# Changing a minibinder against LYR motif-containing protein 2

The target is LYR motif-containing protein 2.

Target sequence: MAARLPPKTLNFKQFLVRRQVLTLYREIMKTLKEVPNAQHREDLKVWARDEFKQNKNEKDEASIQHMIYHGQQILKEIASSLAMAK

Starting binder: SKEEKIASLQIKLVMLELKLWVVNFLEQDMDNEEVQEDFLEFVEEDFGDDPDIDVEEIKELLESGKPKEAFDKVKKVITKKIKKTEKKLKKAQN

Structure prediction before any mutation:
């Protein structure tokens, strides 16, 4: 039994997903602090509330990875719009 | 303006809700030492200057094998801040 484990040694994919979630969190927080445009704030707000409502208890790695990818694309679009407005 | 205050409170509320979601996400594996390290780093970075959270107490709870208590303390603080922000938002909207 113990020789097989360690189950507490999470696999590499679980490690990557956790790091990606934390990275996404940091980028969202940075963007929210810097967003001057009301539409950008609304877009990120709607995405965040919808994702949290739908995925509050989600443990499936593929579903979490899709959420991360979608959040990253929204942040990329907002960042691009801010850069062009300058 | 009233519109700018409402937008600011909505952003603050989303930020707090995201913090709670991150804590709930990490809590799923709260007994794992690597997850506990990521949780402590999160608390230090986001609440290191927050008078409502004693980071050293959180660290001691984790080191004593009491991760549920550590997570619950942080969730309670975030939940209180959410409720306070929701009340301010309703007042500003009226």
């Amino acid at each position: 039994m113990a020789a097989r484990l360690p189950p507490k040694t999470l696999n590499f994919k679980q490690f990557l997903v956790r790091r990606q979630v934390l990275t996404l969190y940091r980028e969202i927080m940075k963007t929210l602090k810097e967003v001057p445009n009301a539409q950008h704030r609304e877009d990120l707000k709607v995405w965040a509330r919808d994702e949290f409502k739908q995925n509050k208890n989600e443990k499936d790695e593929a579903s979490i990875q899709h959420m991360i990818y979608h959040g990253q694309q929204i942040l990329k679009e907002i960042a691009s719009s801010l850069a062009m407005a300058k | 303006s009233k519109e700018e205050k409402i937008a600011s409170l909505q952003i603050k509320l989303v930020m707090l809700e995201l913090k709670l979601w991150v804590v709930n996400f990490l809590e799923q594996d709260m007994d794992n030492e690597e997850v506990q390290e990521d949780f402590l780093e999160f608390v230090e970075e986001d609440f290191g200057d927050d008078p409502d959270i004693d980071v050293e107490e959180i660290k001691e709870l984790l080191e004593s094998g009491k991760p549920k208590e550590a997570f619950d303390k942080v969730k309670k603080v975030i939940t209180k801040k959410i409720k306070k922000t929701e009340k301010k938002l309703k007042k500003a909207q009226n």

All structures and shifts in binding are a computer model's predictions, not measurements.

## Round 1

The interaction made by the p.Gln10Leu, p.Leu13Phe, p.Glu34Tyr and p.Glu45Lys variant is predicted to lose much strength against the incumbent, the best design so far. No reliable complex emerges. Binder Glu34 and Glu45 pair with target Arg18 and Arg26, and these changes remove both acids, a plausible cost on a basic surface.

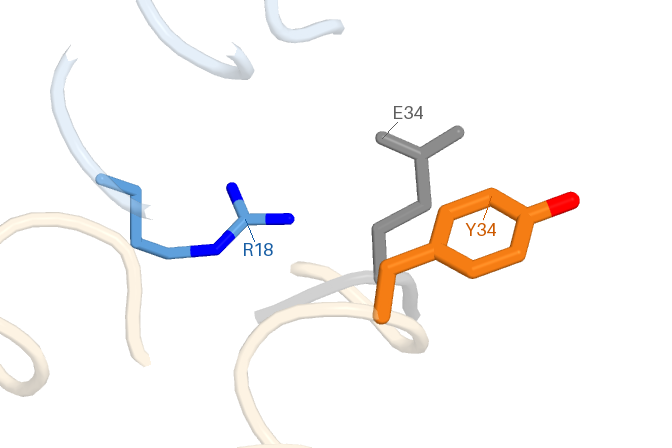
Binder p.Glu34Tyr beside target Arg18, with the old side chain gray, the new one orange and target residues blue. The close-ups each come from a single predicted structure, whose polar contacts are dashed; some don't hold up in repeat predictions, and the text doesn't count them.

## Round 2

The variant with p.Gln10Lys, p.Leu26Phe and p.Phe42Gln is expected to perform far worse than the incumbent. Its placement is uncertain. Binder Leu26 originally rests on target Arg18, and binder Phe42 on target Tyr25. Disturbing either nonpolar contact could matter, as could adding a positive charge near target Lys45.

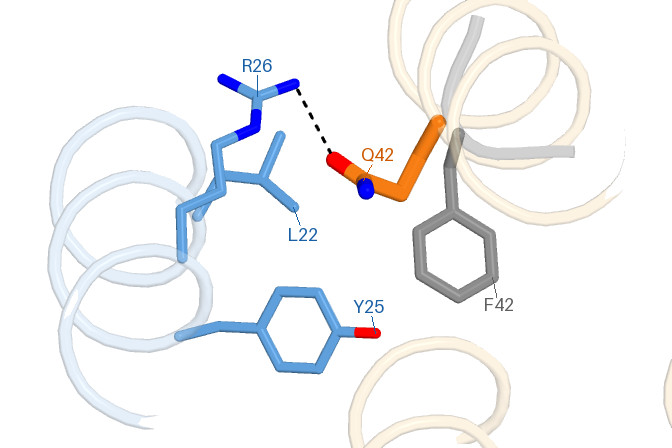
Binder p.Phe42Gln with target Leu22, Tyr25 and Arg26.

## Round 3

Against the incumbent, the combination of p.Leu18Arg, p.Lys19Tyr and p.Asp46Gly likely loses heavily on binding. The model cannot settle on a pose. All three original residues touch target Tyr25, with binder Lys19 and Asp46 hydrogen bonding to it, so the variant may dismantle that ring's surroundings.

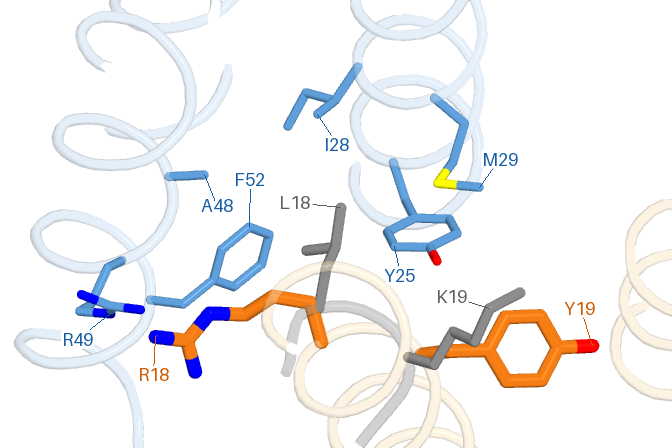
Binder p.Leu18Arg and p.Lys19Tyr near target Tyr25, Ile28, Met29 and Phe52.

## Round 4

With p.Leu18Glu, predicted binding deteriorates sharply relative to the incumbent, and no dependable pose remains. Binder Leu18 lies among target Tyr25, Ile28 and Phe52. A carboxylate there would give up water without gaining a charged partner, which probably explains why this single change is so costly.

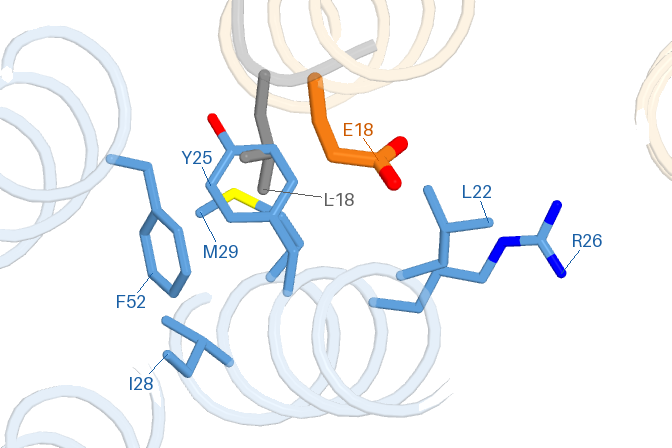
Binder p.Leu18Glu among target Tyr25, Ile28, Met29 and Phe52.

## Round 5

The p.Lys19Arg variant is no different from the incumbent in modelled binding. Like lysine, the arginine hydrogen bonds to target Tyr25 and lies against that ring and target Met29. It also approaches the like charge of target Lys33, with no evident net effect. The binder keeps Lys19.

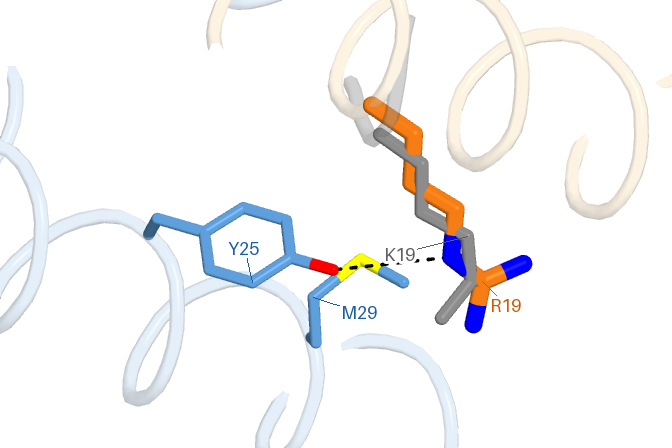
Binder p.Lys19Arg beside target Tyr25 and Met29.

## Round 6

The interaction made by the p.Leu18Ile and p.Asp38Arg variant is computed to be far weaker than the incumbent's, with no trustworthy pose. Isoleucine preserves the nonpolar character of binder position 18. Arginine, however, replaces an acid paired with target Arg18 and Arg19, making repulsion the likelier cause, though neither change is tested alone.

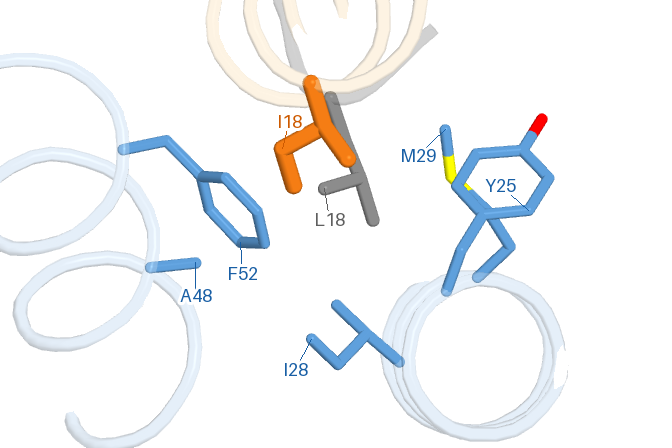
Binder p.Leu18Ile among target Tyr25, Ile28, Met29 and Phe52.

## Round 7

The variant with p.Val14Ile and p.Glu17Lys is predicted to perform worse than the incumbent. Binder Ile14 still touches target Lys45. Binder Glu17 had lain against target Arg49 and Phe52 and formed a salt bridge with the arginine, whereas lysine finds no lasting partner. Binder Ile11 also loses target Leu32, and binder Lys19 its hydrogen bond to target Tyr25.

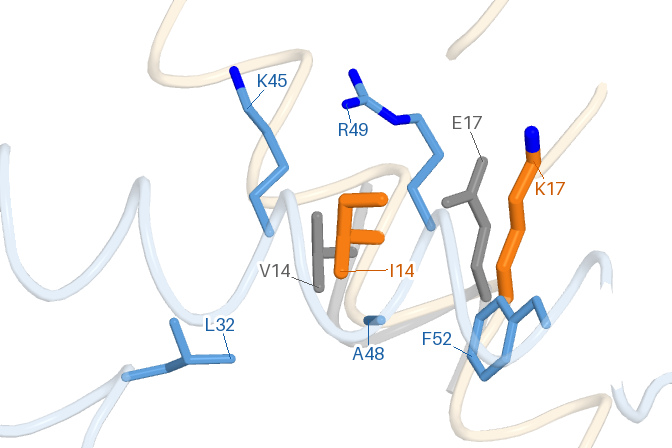
Binder p.Val14Ile and p.Glu17Lys near target Leu32, Lys45, Arg49 and Phe52.

## Round 8

Against the incumbent, p.Phe25Gln likely loses by a wide margin, leaving the binder without a convincing position. Binder Phe25 covers target Val21, Ile64 and part of Arg18. A polar amide is presumably a poor cover for this largely hydrophobic patch.

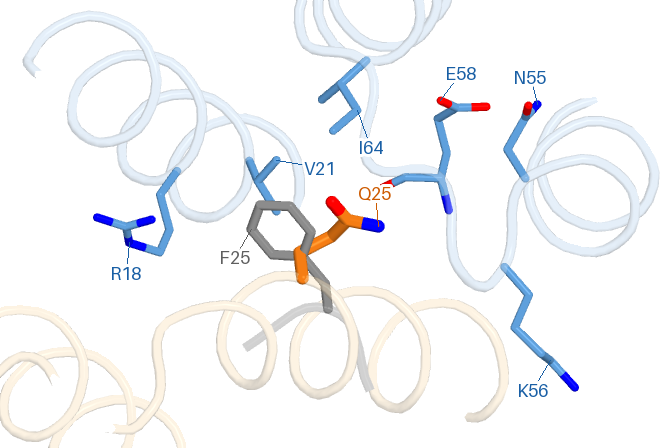
Binder p.Phe25Gln with target Arg18, Val21 and Ile64.

## Round 9

With p.Val14Ile alone, computed binding improves, and the variant becomes the incumbent. Valine touches only target Lys45, while isoleucine, one carbon larger, also reaches target Leu32 and Arg41 and appears to fill spare room. Nearby, binder Gln10 gains a hydrogen bond to target Arg41 and binder Ile11 meets target Val35, although binder Met15 and Leu18 lose touch with target Lys33 and Phe52, respectively. The result points to p.Glu17Lys as the liability in round 7.

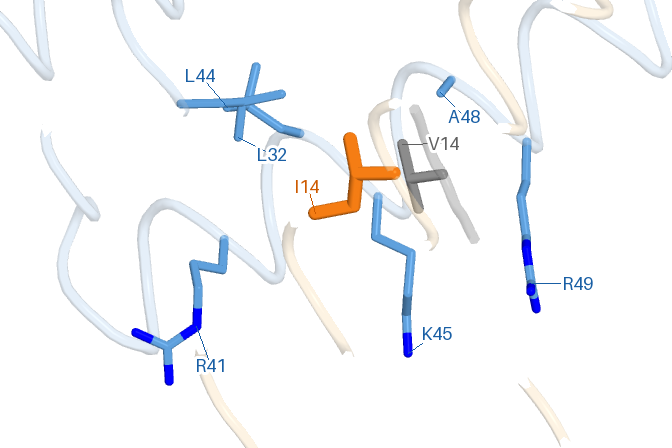
Binder p.Val14Ile among target Leu32, Arg41, Leu44 and Lys45.

## Round 10

The variant with p.Leu13Phe, p.Asp38Ser, p.Phe42Tyr and p.Asp46Ser is predicted to be a much weaker binder than the incumbent. Its pose is unresolved. The short serines may be unable to replace binder Asp38's salt bridges to target Arg18 and Arg19, or binder Asp46's hydrogen bond to target Tyr25. The aromatic changes could also contribute.

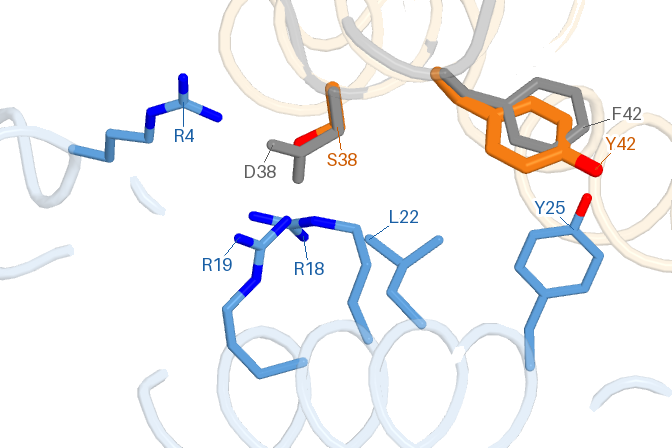
Binder p.Asp38Ser and p.Phe42Tyr, overlaid on the incumbent's pose, near target Arg18, Arg19, Leu22 and Tyr25.

## Round 11

The interaction made by the p.Gln10Glu and p.Trp21Phe variant gains predicted strength over the incumbent, and both changes carry forward. Binder Glu10 turns a hydrogen bond with target Arg41 into a salt bridge. Binder Phe21 retains the tryptophan's contacts with target Val21, Phe52 and Met67, while binder Lys19 loses its hydrogen bond to target Tyr25. The new charge pair is an attractive explanation, but is not isolated.

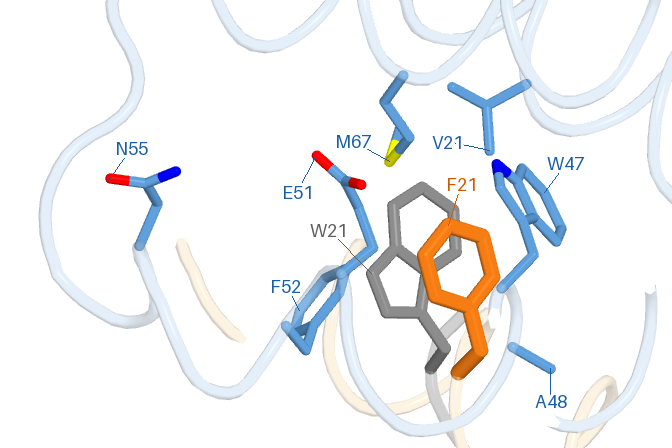
Binder p.Trp21Phe near target Val21, Phe52 and Met67.

## Round 12

The p.Glu33Gln variant is expected to perform on par with the incumbent and is not kept. Neither side chain at this position in the binder's second helix holds a persistent contact with the target, so the charge seems dispensable.

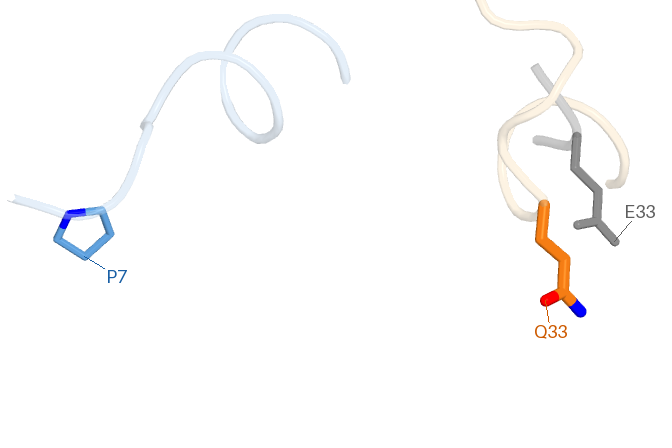
Binder p.Glu33Gln with target Pro7.

## Round 13

Against the incumbent, the pairing of p.Val35Ala and p.Phe42Trp likely loses on binding. Binder Ala35 still touches target Arg18, and binder Trp42 adds target Leu22 to the existing Tyr25 contact. Elsewhere, binder Asp29 gains a salt bridge to target Arg18 and binder Lys19 regains its hydrogen bond, but binder Asp46 loses a bridge to target Arg26 and binder Leu18 leaves target Ala48. These mixed shifts do not clearly explain the decline.

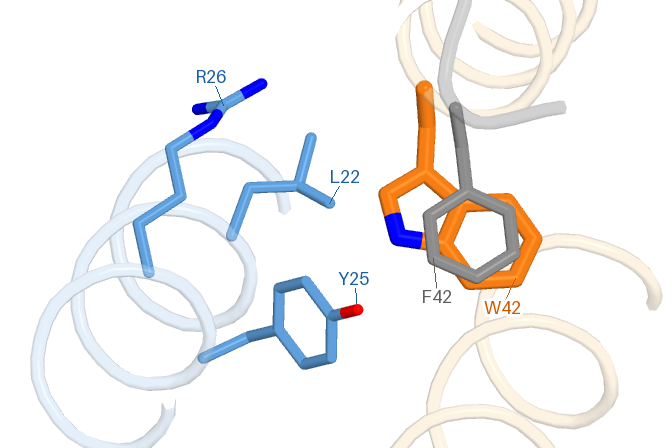
Binder p.Phe42Trp beside target Leu22, Tyr25 and Arg26.

## Round 14

With p.Glu10Asp, modelled binding persists essentially unchanged. The shorter acid keeps the salt bridge to target Arg41 and adds one to target Lys45, without a net benefit. Either acid seems to suit this basic spot, and the binder retains Glu10.

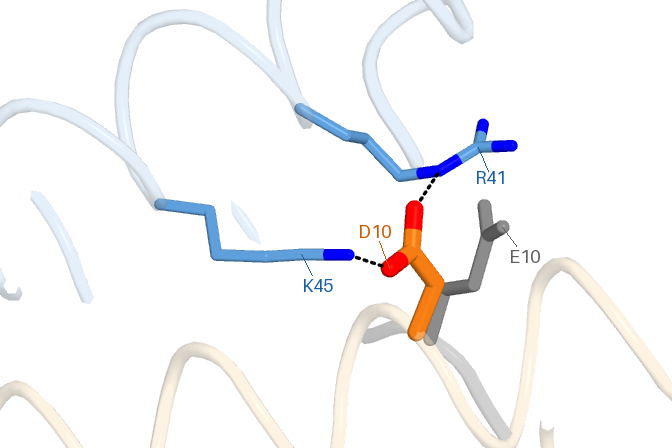
Binder p.Glu10Asp beside target Arg41 and Lys45.

## Round 15

The variant with p.Leu18Arg, p.Glu34Gln and p.Phe42Trp is a far weaker binder than the incumbent in the model, which cannot place it reliably. Binder Leu18 sits among target Tyr25, Ile28, Trp47 and Ala48, where a charge is again a likely burden. The variant also gives up binder Glu34's salt bridge to target Arg18.

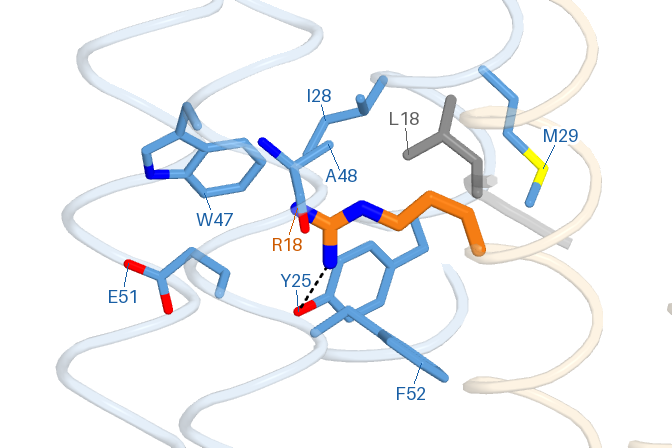
Binder p.Leu18Arg among target Tyr25, Ile28, Trp47 and Ala48.

## Round 16

The interaction made by the p.Leu18Glu and p.Asp38Asn variant loses much predicted strength against the incumbent. The binder adopts a different pose, with its Glu18 away from the hydrophobic pocket, touching target Leu22 and pairing with target Arg18. Binder Asn38 meets target Phe15 instead of the aspartate's partners, including target Arg18 and Arg19. The new salt bridge apparently cannot repay the loss of the original fit.

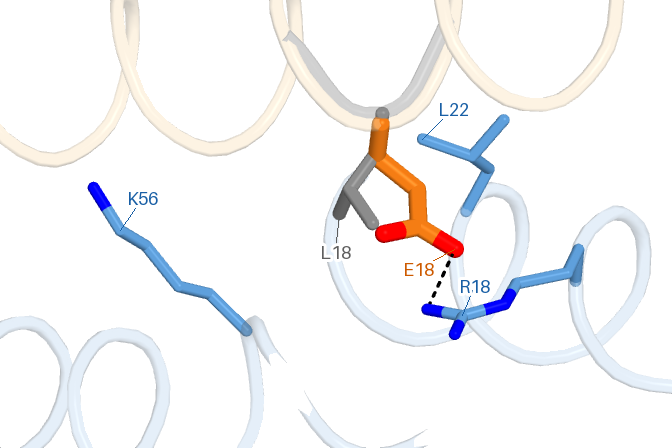
Binder p.Leu18Glu near target Arg18 and Leu22, with the incumbent overlaid on the variant's pose.

## Round 17

The variant with p.Glu17Tyr, p.Phe25Ile, p.Gln28Arg and p.Val35Ala is computed to perform better than the incumbent and replaces it. Binder Tyr17 gives up a salt bridge to target Arg49 but spreads over target Ala48, Arg49 and Phe52, suggesting that a ring can stand in for the acid. Binder Ile25 keeps target Arg18 and Val21 covered and reaches Ile64.

Binder Arg28 trades glutamine's contact with target Lys59 for a salt bridge to target Glu61 and contact with Ile64, while binder Ala35 stays against target Arg18. Binder Glu10 also gains a bridge to target Lys45, though it nears the like-charged target Glu42. No single change can claim the gain.

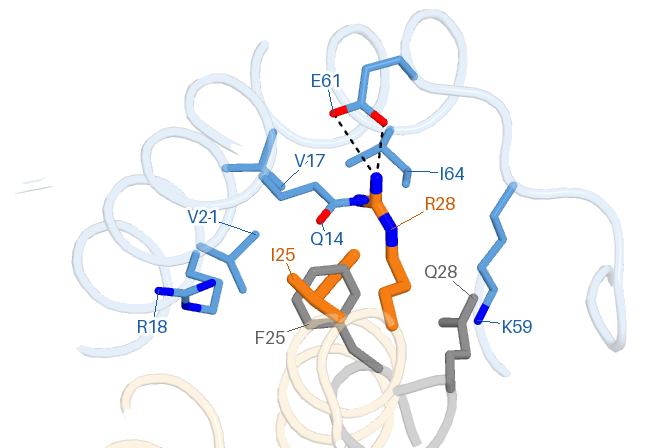
Binder p.Phe25Ile and p.Gln28Arg near target Arg18, Val21, Glu61 and Ile64.

## Round 18

Against the incumbent, the pairing of p.Leu18Val and p.Arg28Leu likely ties on binding, and neither is kept. Binder Val18 holds target Tyr25 and Ile28, exchanging Trp47 for Met29. Binder Leu28 loses the bridge to target Glu61 and only grazes the surface. Unless the effects cancel, the pocket accepts a smaller aliphatic residue and that bridge is not essential.

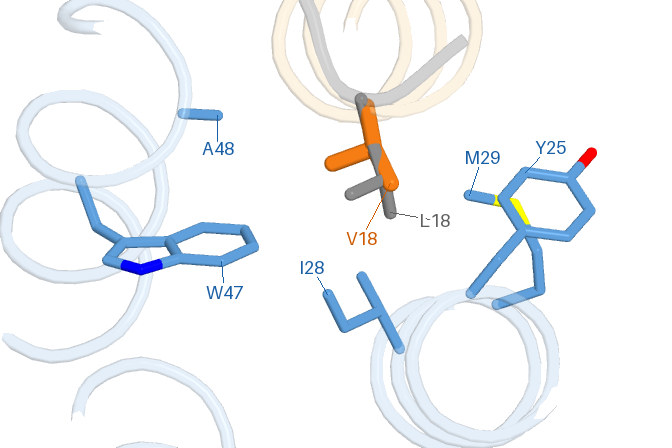
Binder p.Leu18Val among target Tyr25, Ile28, Met29 and Trp47.

## Round 19

With p.Phe21Trp, p.Asn32Asp and p.Asp38Gln, predicted binding improves over the incumbent, and all three are kept. The restored binder Trp21 retains phenylalanine's contacts with target Val21, Glu51 and Met67 and extends to Leu24, Trp47 and Ile68. Since round 11 gained with the reverse swap, neither ring is shown to be superior alone.

In a binder loop, Asp32 forms a salt bridge with target Arg18, which asparagine only brushed, while binder Glu34 loses its own. Binder Gln38 surrenders bridges to target Arg4, Arg18 and Arg19, but hydrogen bonds to Arg18 and stays against Leu22. Target Arg18 thus seems able to accept partners from several positions.

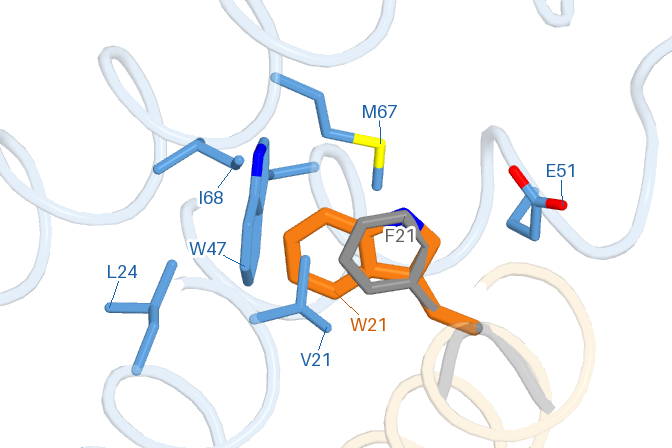
Binder p.Phe21Trp among target Val21, Leu24, Trp47, Glu51, Met67 and Ile68.

## What the predictions favor

The round 19 design is the best overall, with a confidently modelled interface and far better predicted binding than the start. It carries p.Gln10Glu, p.Val14Ile, p.Glu17Tyr, p.Phe25Ile, p.Gln28Arg, p.Asn32Asp, p.Val35Ala and p.Asp38Gln.

Final binder: SKEEKIASLEIKLIMLYLKLWVVNILERDMDDEEAQEQFLEFVEEDFGDDPDIDVEEIKELLESGKPKEAFDKVKKVITKKIKKTEKKLKKAQN

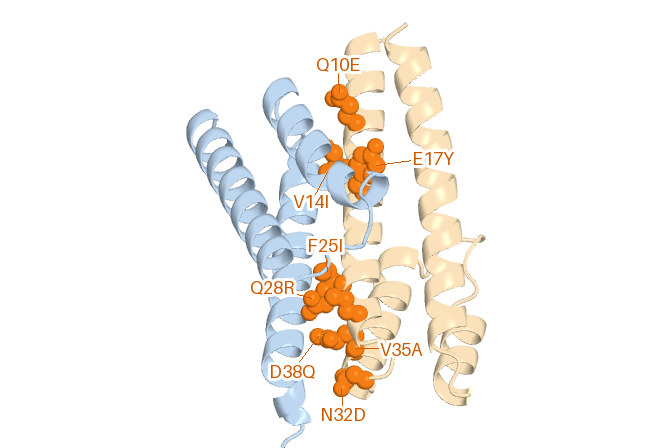
The final complex, with the target pale blue, the binder pale orange and side chains that differ from the start as orange spheres.

The predictions favor a hydrophobic face on the binder's first helix. Isoleucine at binder position 14 reaches target Leu32 and is the only change to bring a gain alone. Binder position 18 needs an aliphatic residue against target Tyr25 and Ile28, position 21 suits an aromatic ring near target Val21 and Met67, and position 25 takes isoleucine or phenylalanine over target Val21 and Ile64. Tyrosine at binder position 17 fits against target Arg49 and Phe52.

Around this face, the favored designs offer acids to the target's basic residues: binder position 10 to Arg41 and Lys45, positions 29 and 32 to Arg18, and positions 45 and 46 to Arg26. They keep binder Phe42 and Asp46 against target Tyr25, and aspartate or glutamine at binder position 38.

The predictions argue against a charge at binder position 18, glutamine at 25 and lysine at 17. Less certainly, since other changes accompany them, they disfavor positive charges at binder positions 10, 38 and 45 and replacements for binder Phe42.